Side-chain swaps in a minibinder against a DUF982 protein

The site on this DUF982 domain-containing protein from Phyllobacteriaceae posed a problem of mixed chemistry. Its helices exposed a nonpolar patch of alanine, valine and leucine, bordered by arginines, glutamates, a lysine and glutamines. A binder had to cover the patch while accommodating polar neighbours that are costly to strip of water. The starting design, a 65-residue minibinder, faced this surface with its second and fourth helices. All structures and outcomes here were computed predictions, and none was measured in an experiment.

Target sequence: MAASTSFARPVIVELGRAGNYRRIASAGDAAECLATTWPLSRGPRHRNAVQTCLKVLEGQRPSEDARRAFVEAAMEAEVPIAASSSSEEK

Starting binder sequence: QFDLYAELVKYGVSETIARILSAFFKAQARFKPYSEMARKHEAIVEAAKEGKSGAELFEILFAGN

Modelled complex:
């Protein structure tokens, strides 16, 4: 149970152009997204999400921690999250 | 050009972590001075030689800024 890097519930984010959805299904997916396709405006939630993803990949934290941190980073950057995460709708 | 991925794998960082760290490094290099990125590259490689964790290596990207 504890070793998985996969998210039980993937996060769907809209990045760049409208309608350009990206499915983030693991801590690895999240970290790469945070590194390569993230908005230039980067704050403390972005840094925390990267740290958490790396710790998950190294087996030090549960994958849900990375998912939660990634969602917080998306909210900080005003990156839309698809309705499948309705409790986090902005 | 910098090849952080190759250096990190050389010193035992997993390919997955090395790929992620290299992606962050490249993203910063697009916007940061070369001299800053050269110092970070050297510091990250030295930390990898010392066996630092991926999270610790990532922190170096934000050090000195």
């Amino acid at each position: 149970m504890a070793a998985s890097t996969s998210f039980a519930r993937p996060v769907i984010v809209e990045l760049g152009r409208a309608g350009n959805y990206r499915r983030i299904a693991s801590a690895g997916d999240a970290a790469e997204c945070l590194a390569t396709t993230w908005p230039l405006s980067r704050g403390p939630r972005h840094r925390n999400a990267v740290q958490t993803c790396l710790k998950v990949l190294e087996g030090q934290r549960p994958s849900e921690d990375a998912r939660r941190a990634f969602v917080e980073a998306a909210m900080e950057a005003e990156v839309p999250i698809a309705a499948s995460s309705s409790s986090e709708e902005k | 050009q910098f090849d952080l991925y190759a250096e990190l794998v050389k010193y035992g960082v997993s390919e997955t972590i090395a790929r992620i760290l290299s992606a962050f490094f490249k993203a910063q290099a697009r916007f940061k001075p070369y001299s800053e990125m050269a110092r970070k590259h050297e510091a990250i490689v030295e930390a990898a030689k010392e066996g630092k964790s991926g999270a610790e290596l990532f922190e170096i990207l934000f050090a000195g800024n």

Each step was compared with the parent, meaning the best design up to that point.

Step 1. Arginine went in place of binder Phe24, whose ring on helix 2 had rested against target Leu34, Ala35, His46 and Val50. The variant ranked worse and was dropped. Arg24 kept none of that packing and lay near target Arg42, so lost nonpolar contact and repulsion between positive charges probably both counted against it.

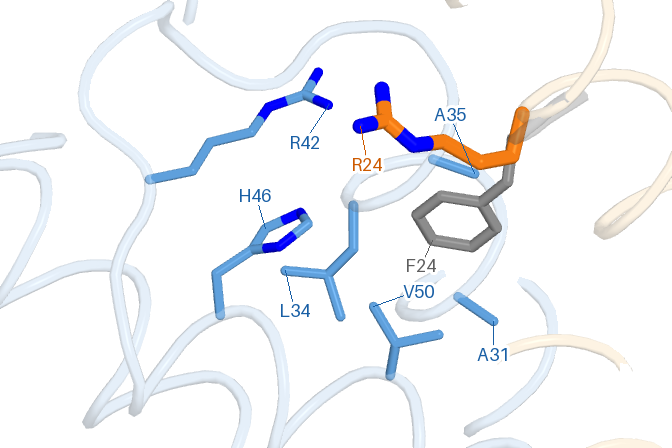
Arginine (orange) in place of binder Phe24 (gray), with target residues in blue, including Leu34, Ala35, Arg42, His46 and Val50. Throughout, dashed lines are the polar contacts of just the one model drawn; the description keeps to bonds found in a majority of the models.

Step 2. On helix 4, tyrosine went in place of binder Phe58, which had touched target Val50, Gln51 and Leu54. This design ranked better and became the parent. Tyr58 still met Val50 and Leu54 but no longer Gln51, and binder Ile20 lost its contact with target Leu54. An added hydroxyl might suit the polar border of the patch, but the contacts did not explain the gain.

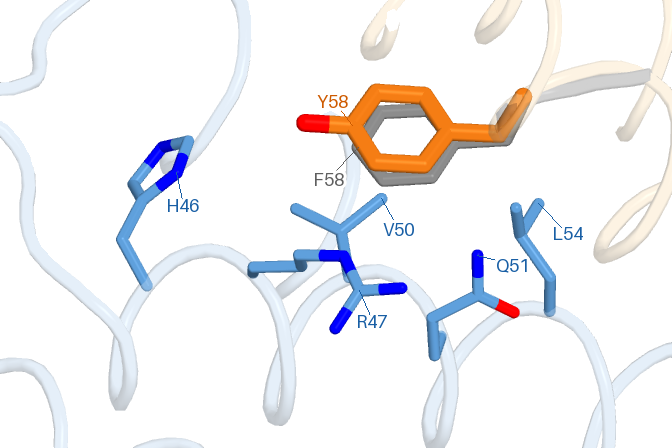
Tyrosine in place of binder Phe58, beside target Arg47, Val50, Gln51 and Leu54.

Step 3. The binder took phenylalanine in place of Tyr58 and threonine in place of Glu59. The tyrosine had lain against target Val50 and Leu54, while the glutamate had formed a salt bridge with target Arg47 and a hydrogen bond with Gln51. The pair ranked worse, so the parent stood. Phe58 regained Gln51 and binder Ile20 regained Leu54, but Thr59 hardly reached either of the glutamate's partners. Losing those polar bonds may have hurt, although undoing step 2 could have been enough.

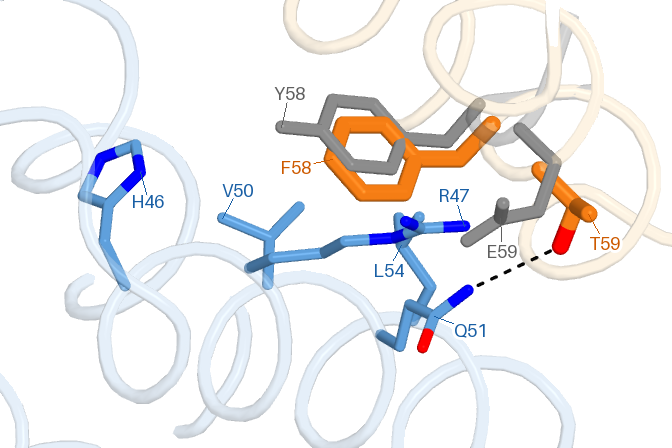
Phenylalanine in place of binder Tyr58 and threonine in place of Glu59, with target Arg47, Val50, Gln51 and Leu54.

Step 4. Tyrosine was tried in place of binder Gly54, a helix 4 residue with a backbone hydrogen bond to target Glu58. The swap ranked worse and was not kept. Tyr54 preserved the bond and added packing against target Leu54 and Glu58. Elsewhere, however, binder Thr16 parted from target Leu57, binder Ile17 from target Glu58, and binder Ala55 lost a backbone hydrogen bond to target Gln51. The ring seemed to find room at its neighbours' expense.

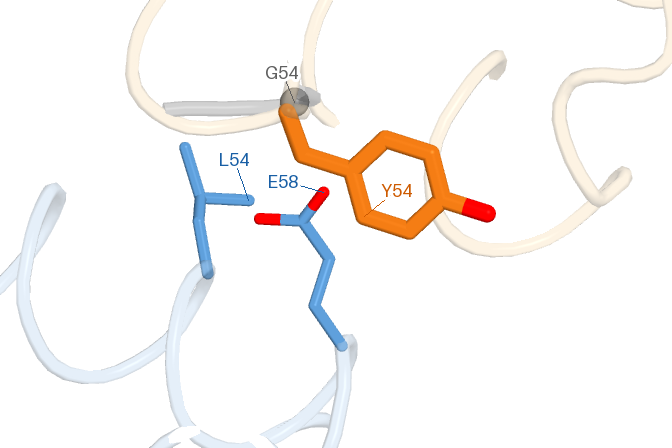
Tyrosine in place of binder Gly54, next to target Leu54 and Glu58.

Step 5. Threonine went in place of binder Ile17, which had reached from helix 2 to target Leu54, Leu57 and Glu58. The ranking hardly moved, and the parent was retained. The smaller, more polar Thr17 only grazed those residues, suggesting that close packing here was dispensable.

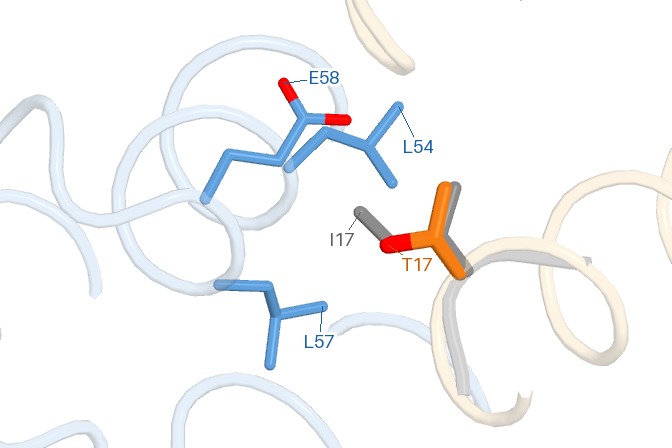
Threonine in place of binder Ile17, facing target Leu54, Leu57 and Glu58.

Step 6. This step put threonine in place of binder Ala23, which had just brushed target Ala35 and Thr36, and tryptophan in place of binder Tyr58, which had covered target Val50 and Leu54. Together they ranked worse and were discarded. Thr23 settled against Ala35 and Thr36, Trp58 spread across target Arg47, Val50, Gln51 and Leu54, and binder Ile20 regained Leu54. Target Gln51, though, lost its hydrogen bond with binder Ala55 and its packing with binder Glu59. The extra bulk may have disturbed the fit, but neither swap could be singled out.

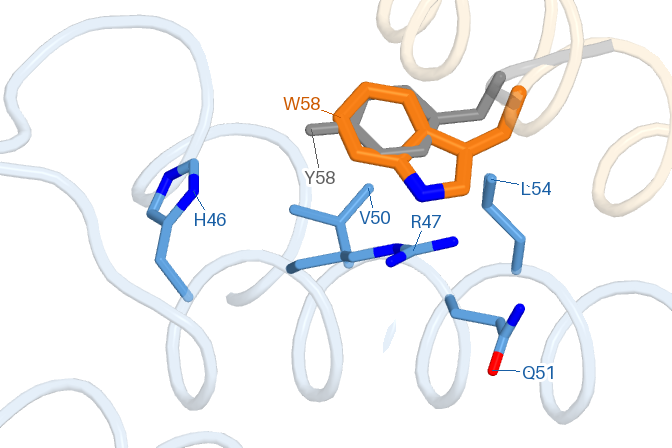
Tryptophan in place of binder Tyr58, with target Arg47, Val50, Gln51 and Leu54.

Step 7. The binder received lysine in place of Gly54 and serine in place of Glu59. The glycine backbone had bonded to target Glu58, and the glutamate to target Arg47 and Gln51. The result ranked far worse and was rejected. No reliable binding arrangement was predicted, so new contacts could not be read. Crowding at position 54 and lost polar bonds at position 59 were both plausible causes.

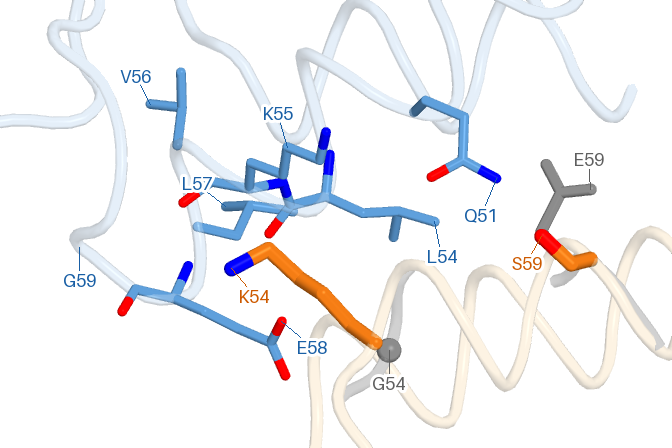
Lysine in place of binder Gly54 and serine in place of Glu59, overlaid on the parent's pose near target Gln51, Leu54, Lys55 and Glu58.

Step 8. Leucine went in place of binder Phe24, and threonine in place of binder Ser53. The ring had contacted target Leu34, Ala35, His46 and Val50, whereas the loop serine had only skimmed target Glu58 and Gln60. The combination ranked better, and both swaps were carried forward. Leu24 packed against Ala35 alone, and Thr53 stayed peripheral. Binder Ile20, Ala23 and Tyr58 gained contact with target Leu54, Ala35 and Arg47, respectively, while target Gln51 lost the same contacts as in step 6, so that loss was not decisive by itself. A smaller nonpolar residue at 24 perhaps let its neighbours settle closer, though this step did not separate the swaps.

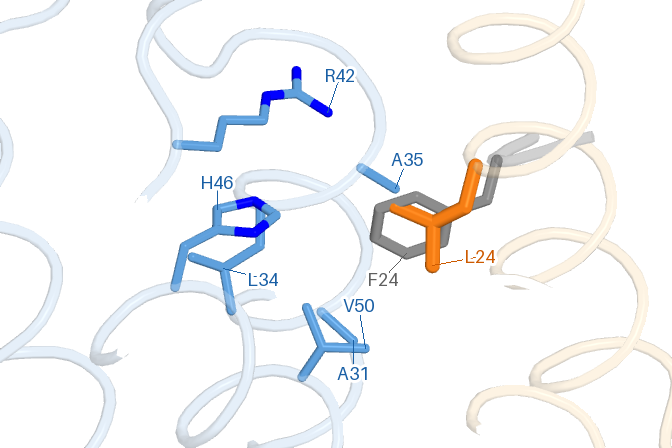
Leucine in place of binder Phe24, among target Leu34, Ala35, His46 and Val50.

Step 9. Binder helix 2 took glutamine in place of Thr16, which had leaned on target Leu57, and phenylalanine in place of Ala27, which had scarcely reached target Arg42. Ranking better, this variant became the parent. Gln16 kept the Leu57 contact, and Phe27 lay against Leu40 and Arg42 in a target loop. An aromatic ring can cover both a leucine and the flat face of an arginine, which offered a likely explanation, but a contribution from Gln16 remained possible.

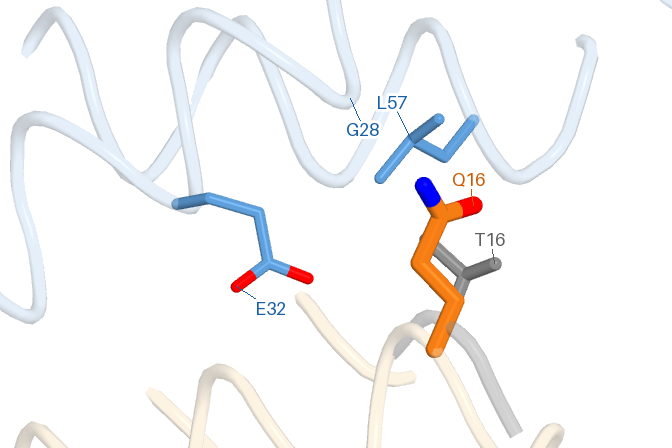
Glutamine in place of binder Thr16, with target Gly28, Glu32 and Leu57.

Step 10. Aspartate went in place of binder Gln1, which had no lasting target contact, and methionine in place of binder Arg30, which had grazed target Leu40. The design ranked about level with the parent, and neither swap was kept. Binder Ile20 picked up target Glu32, but neither new residue engaged the target steadily, probably explaining the indifference.

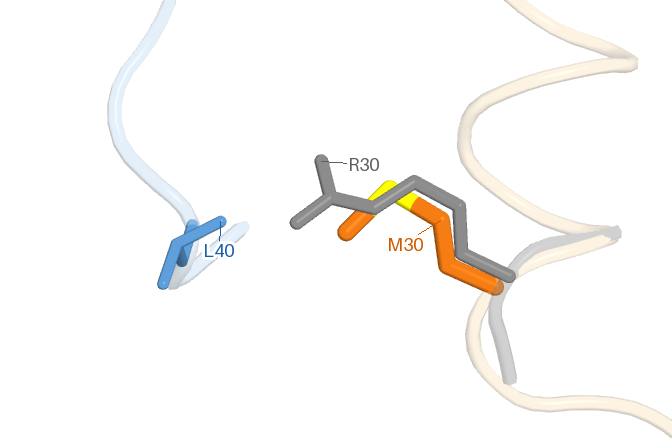
Methionine in place of binder Arg30, shown with target Leu40.

Step 11. The swaps were phenylalanine in place of binder Leu24, which had touched target Ala35, and asparagine in place of binder Phe27, which had covered target Leu40 and Arg42. They ranked worse, leaving the parent unchanged. Phe24 reached target Leu34, Ala35 and Val50, but Asn27 made only glancing contact with Ala35 and Arg42. Target Gln51 recovered the contacts lost in step 8, while binder Ala23 and Tyr58 gave up their gains and binder Ala55 lost a backbone hydrogen bond to target Glu58. Both the uncovered loop and the restored bulk at 24 may have mattered.

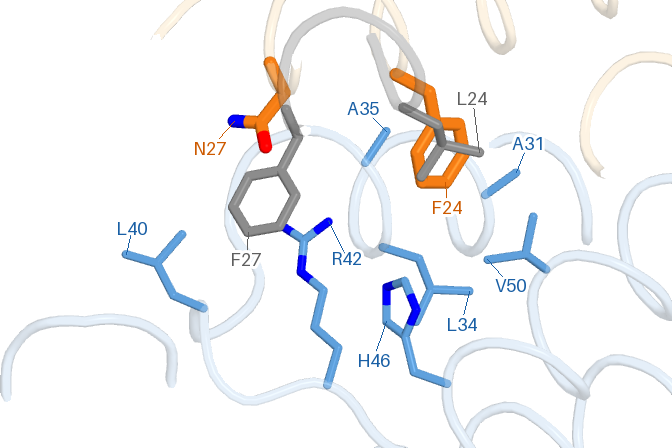
Phenylalanine in place of binder Leu24 and asparagine in place of Phe27, with target Leu34, Ala35, Leu40, Arg42 and Val50.

Step 12. Lysine went in place of binder Ala55, which had sat against target Lys55 and made a backbone hydrogen bond to target Glu58. This single swap ranked far worse and was dropped. The new lysine still touched the target's lysine, but the hydrogen bond was gone. A long, positive side chain probably fitted badly at such close quarters with another positive residue.

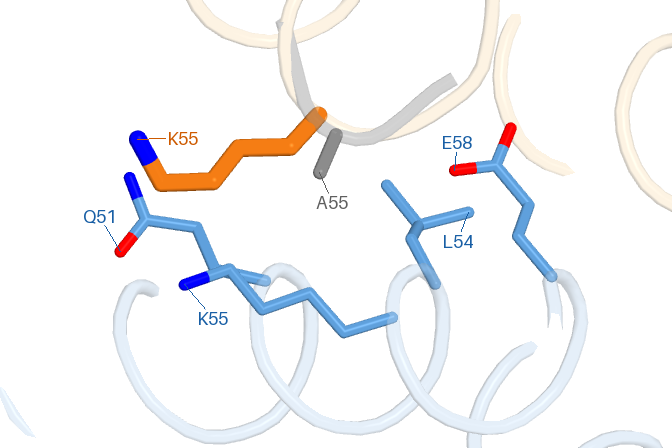
Lysine in place of binder Ala55, opposite target Gln51, Leu54, Lys55 and Glu58.

Step 13. Threonine was put in place of binder Tyr58, which by then spanned target Arg47, Val50, Gln51 and Leu54. The two designs ranked about the same, and tyrosine stayed. Thr58 held only Leu54, which binder Ile17 no longer touched, while binder Phe62 gained target Val50. That neighbouring ring may have compensated for the missing one.

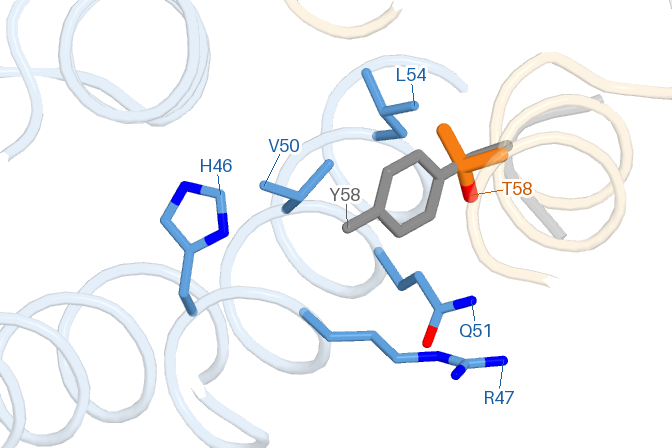
Threonine in place of binder Tyr58, beside target Arg47, Val50, Gln51 and Leu54.

Step 14. The binder took glutamate in place of Ala38, a helix 3 residue without stable target contact, and serine in place of Thr53, which had skimmed target Glu58 and Gln60. The ranking was essentially unchanged, and the parent stood. Both new residues remained as peripheral as the old ones. This suggested that the gain in step 8 owed more to Leu24 than to Thr53.

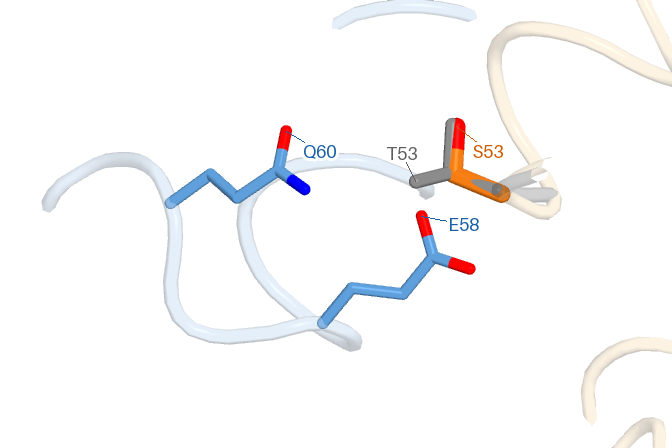
Serine in place of binder Thr53, near target Glu58 and Gln60.

Step 15. Arginine went in place of binder Leu24, which had rested on target Ala35, and phenylalanine in place of binder Glu59, which had hydrogen-bonded to target Gln51. The variant ranked far worse and was set aside. Arg24 touched target Ala35 and His46 but again approached the like-charged Arg42, and Phe59 found no steady partner. Repulsion, as in step 1, was probably compounded by the lost hydrogen bond.

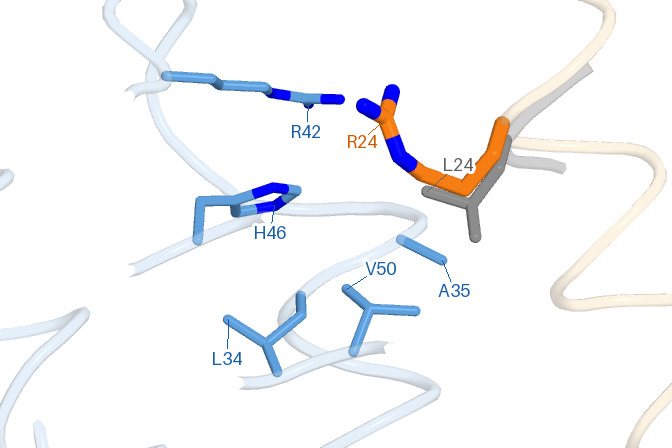
Arginine in place of binder Leu24, with target Ala35, Arg42 and His46.

Step 16. This step put arginine in place of binder Ile17, which had contacted target Leu54, Leu57 and Glu58, and aspartate in place of binder Glu59, the partner of target Gln51. The pair ranked worse and was not adopted. Asp59 kept the hydrogen bond. Arg17 formed a salt bridge with Glu58 but left both leucines, and binder Gln16 lost target Leu57. Since threonine had been tolerated at 17, arginine's length or charge seemed a likelier problem than its lost packing, although the shorter acid at 59 could also have been responsible.

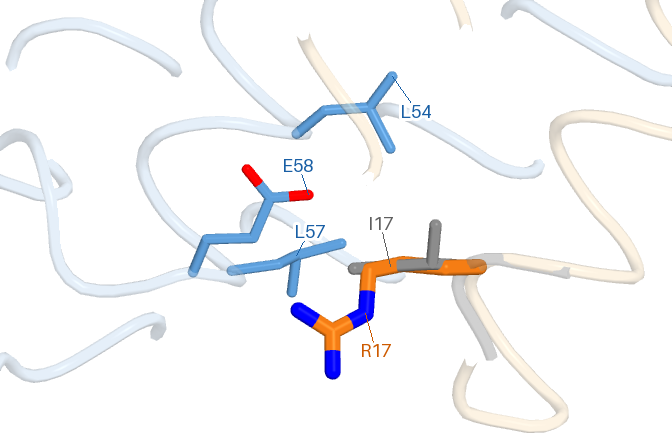
Arginine in place of binder Ile17, facing target Leu54, Leu57 and Glu58.

The best design overall came from step 9. It differed from the start by Gln16, Leu24, Phe27, Thr53 and Tyr58, ranked far better, and had a confidently predicted interface.

Final binder sequence: QFDLYAELVKYGVSEQIARILSALFKFQARFKPYSEMARKHEAIVEAAKEGKTGAELYEILFAGN

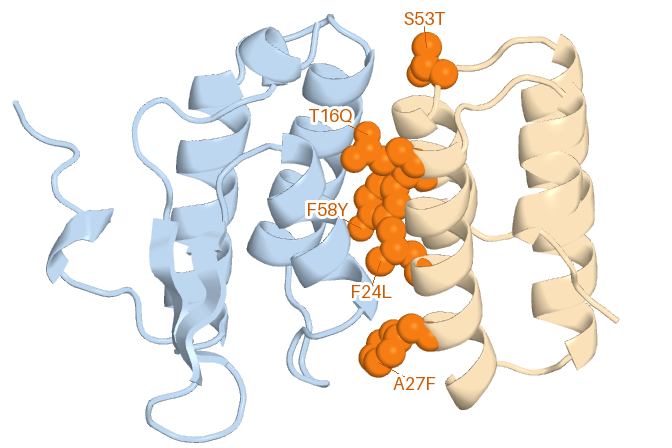
The whole final complex, with the target pale blue, the binder pale orange and side chains that differ from the start as orange spheres.

On binder helix 2, the predictions favored a mostly nonpolar face: Ile17 and Ile20 around target Leu54, Ala23 and a medium-sized Leu24 on target Ala35, and an aromatic Phe27 against target Leu40 and Arg42, with Gln16 beside target Leu57. The preferences for Gln16, Leu24 and Phe27 rested on paired swaps, and position 17 also accepted threonine.

On binder helix 4, they favored small residues at 54 and 55, whose backbone hydrogen bonds held target Glu58. Tyrosine at binder position 58 outranked phenylalanine, though threonine later did about as well. Binder Glu59 supplied a hydrogen bond to target Gln51, and binder Phe62 covered target Arg47. Every variant lacking Glu59 ranked worse, but each carried a second swap. The clearest things to avoid for predicted binding were bulk at binder position 54, lysine at 55 opposite the target's own lysine, and arginine at 24 near target Arg42.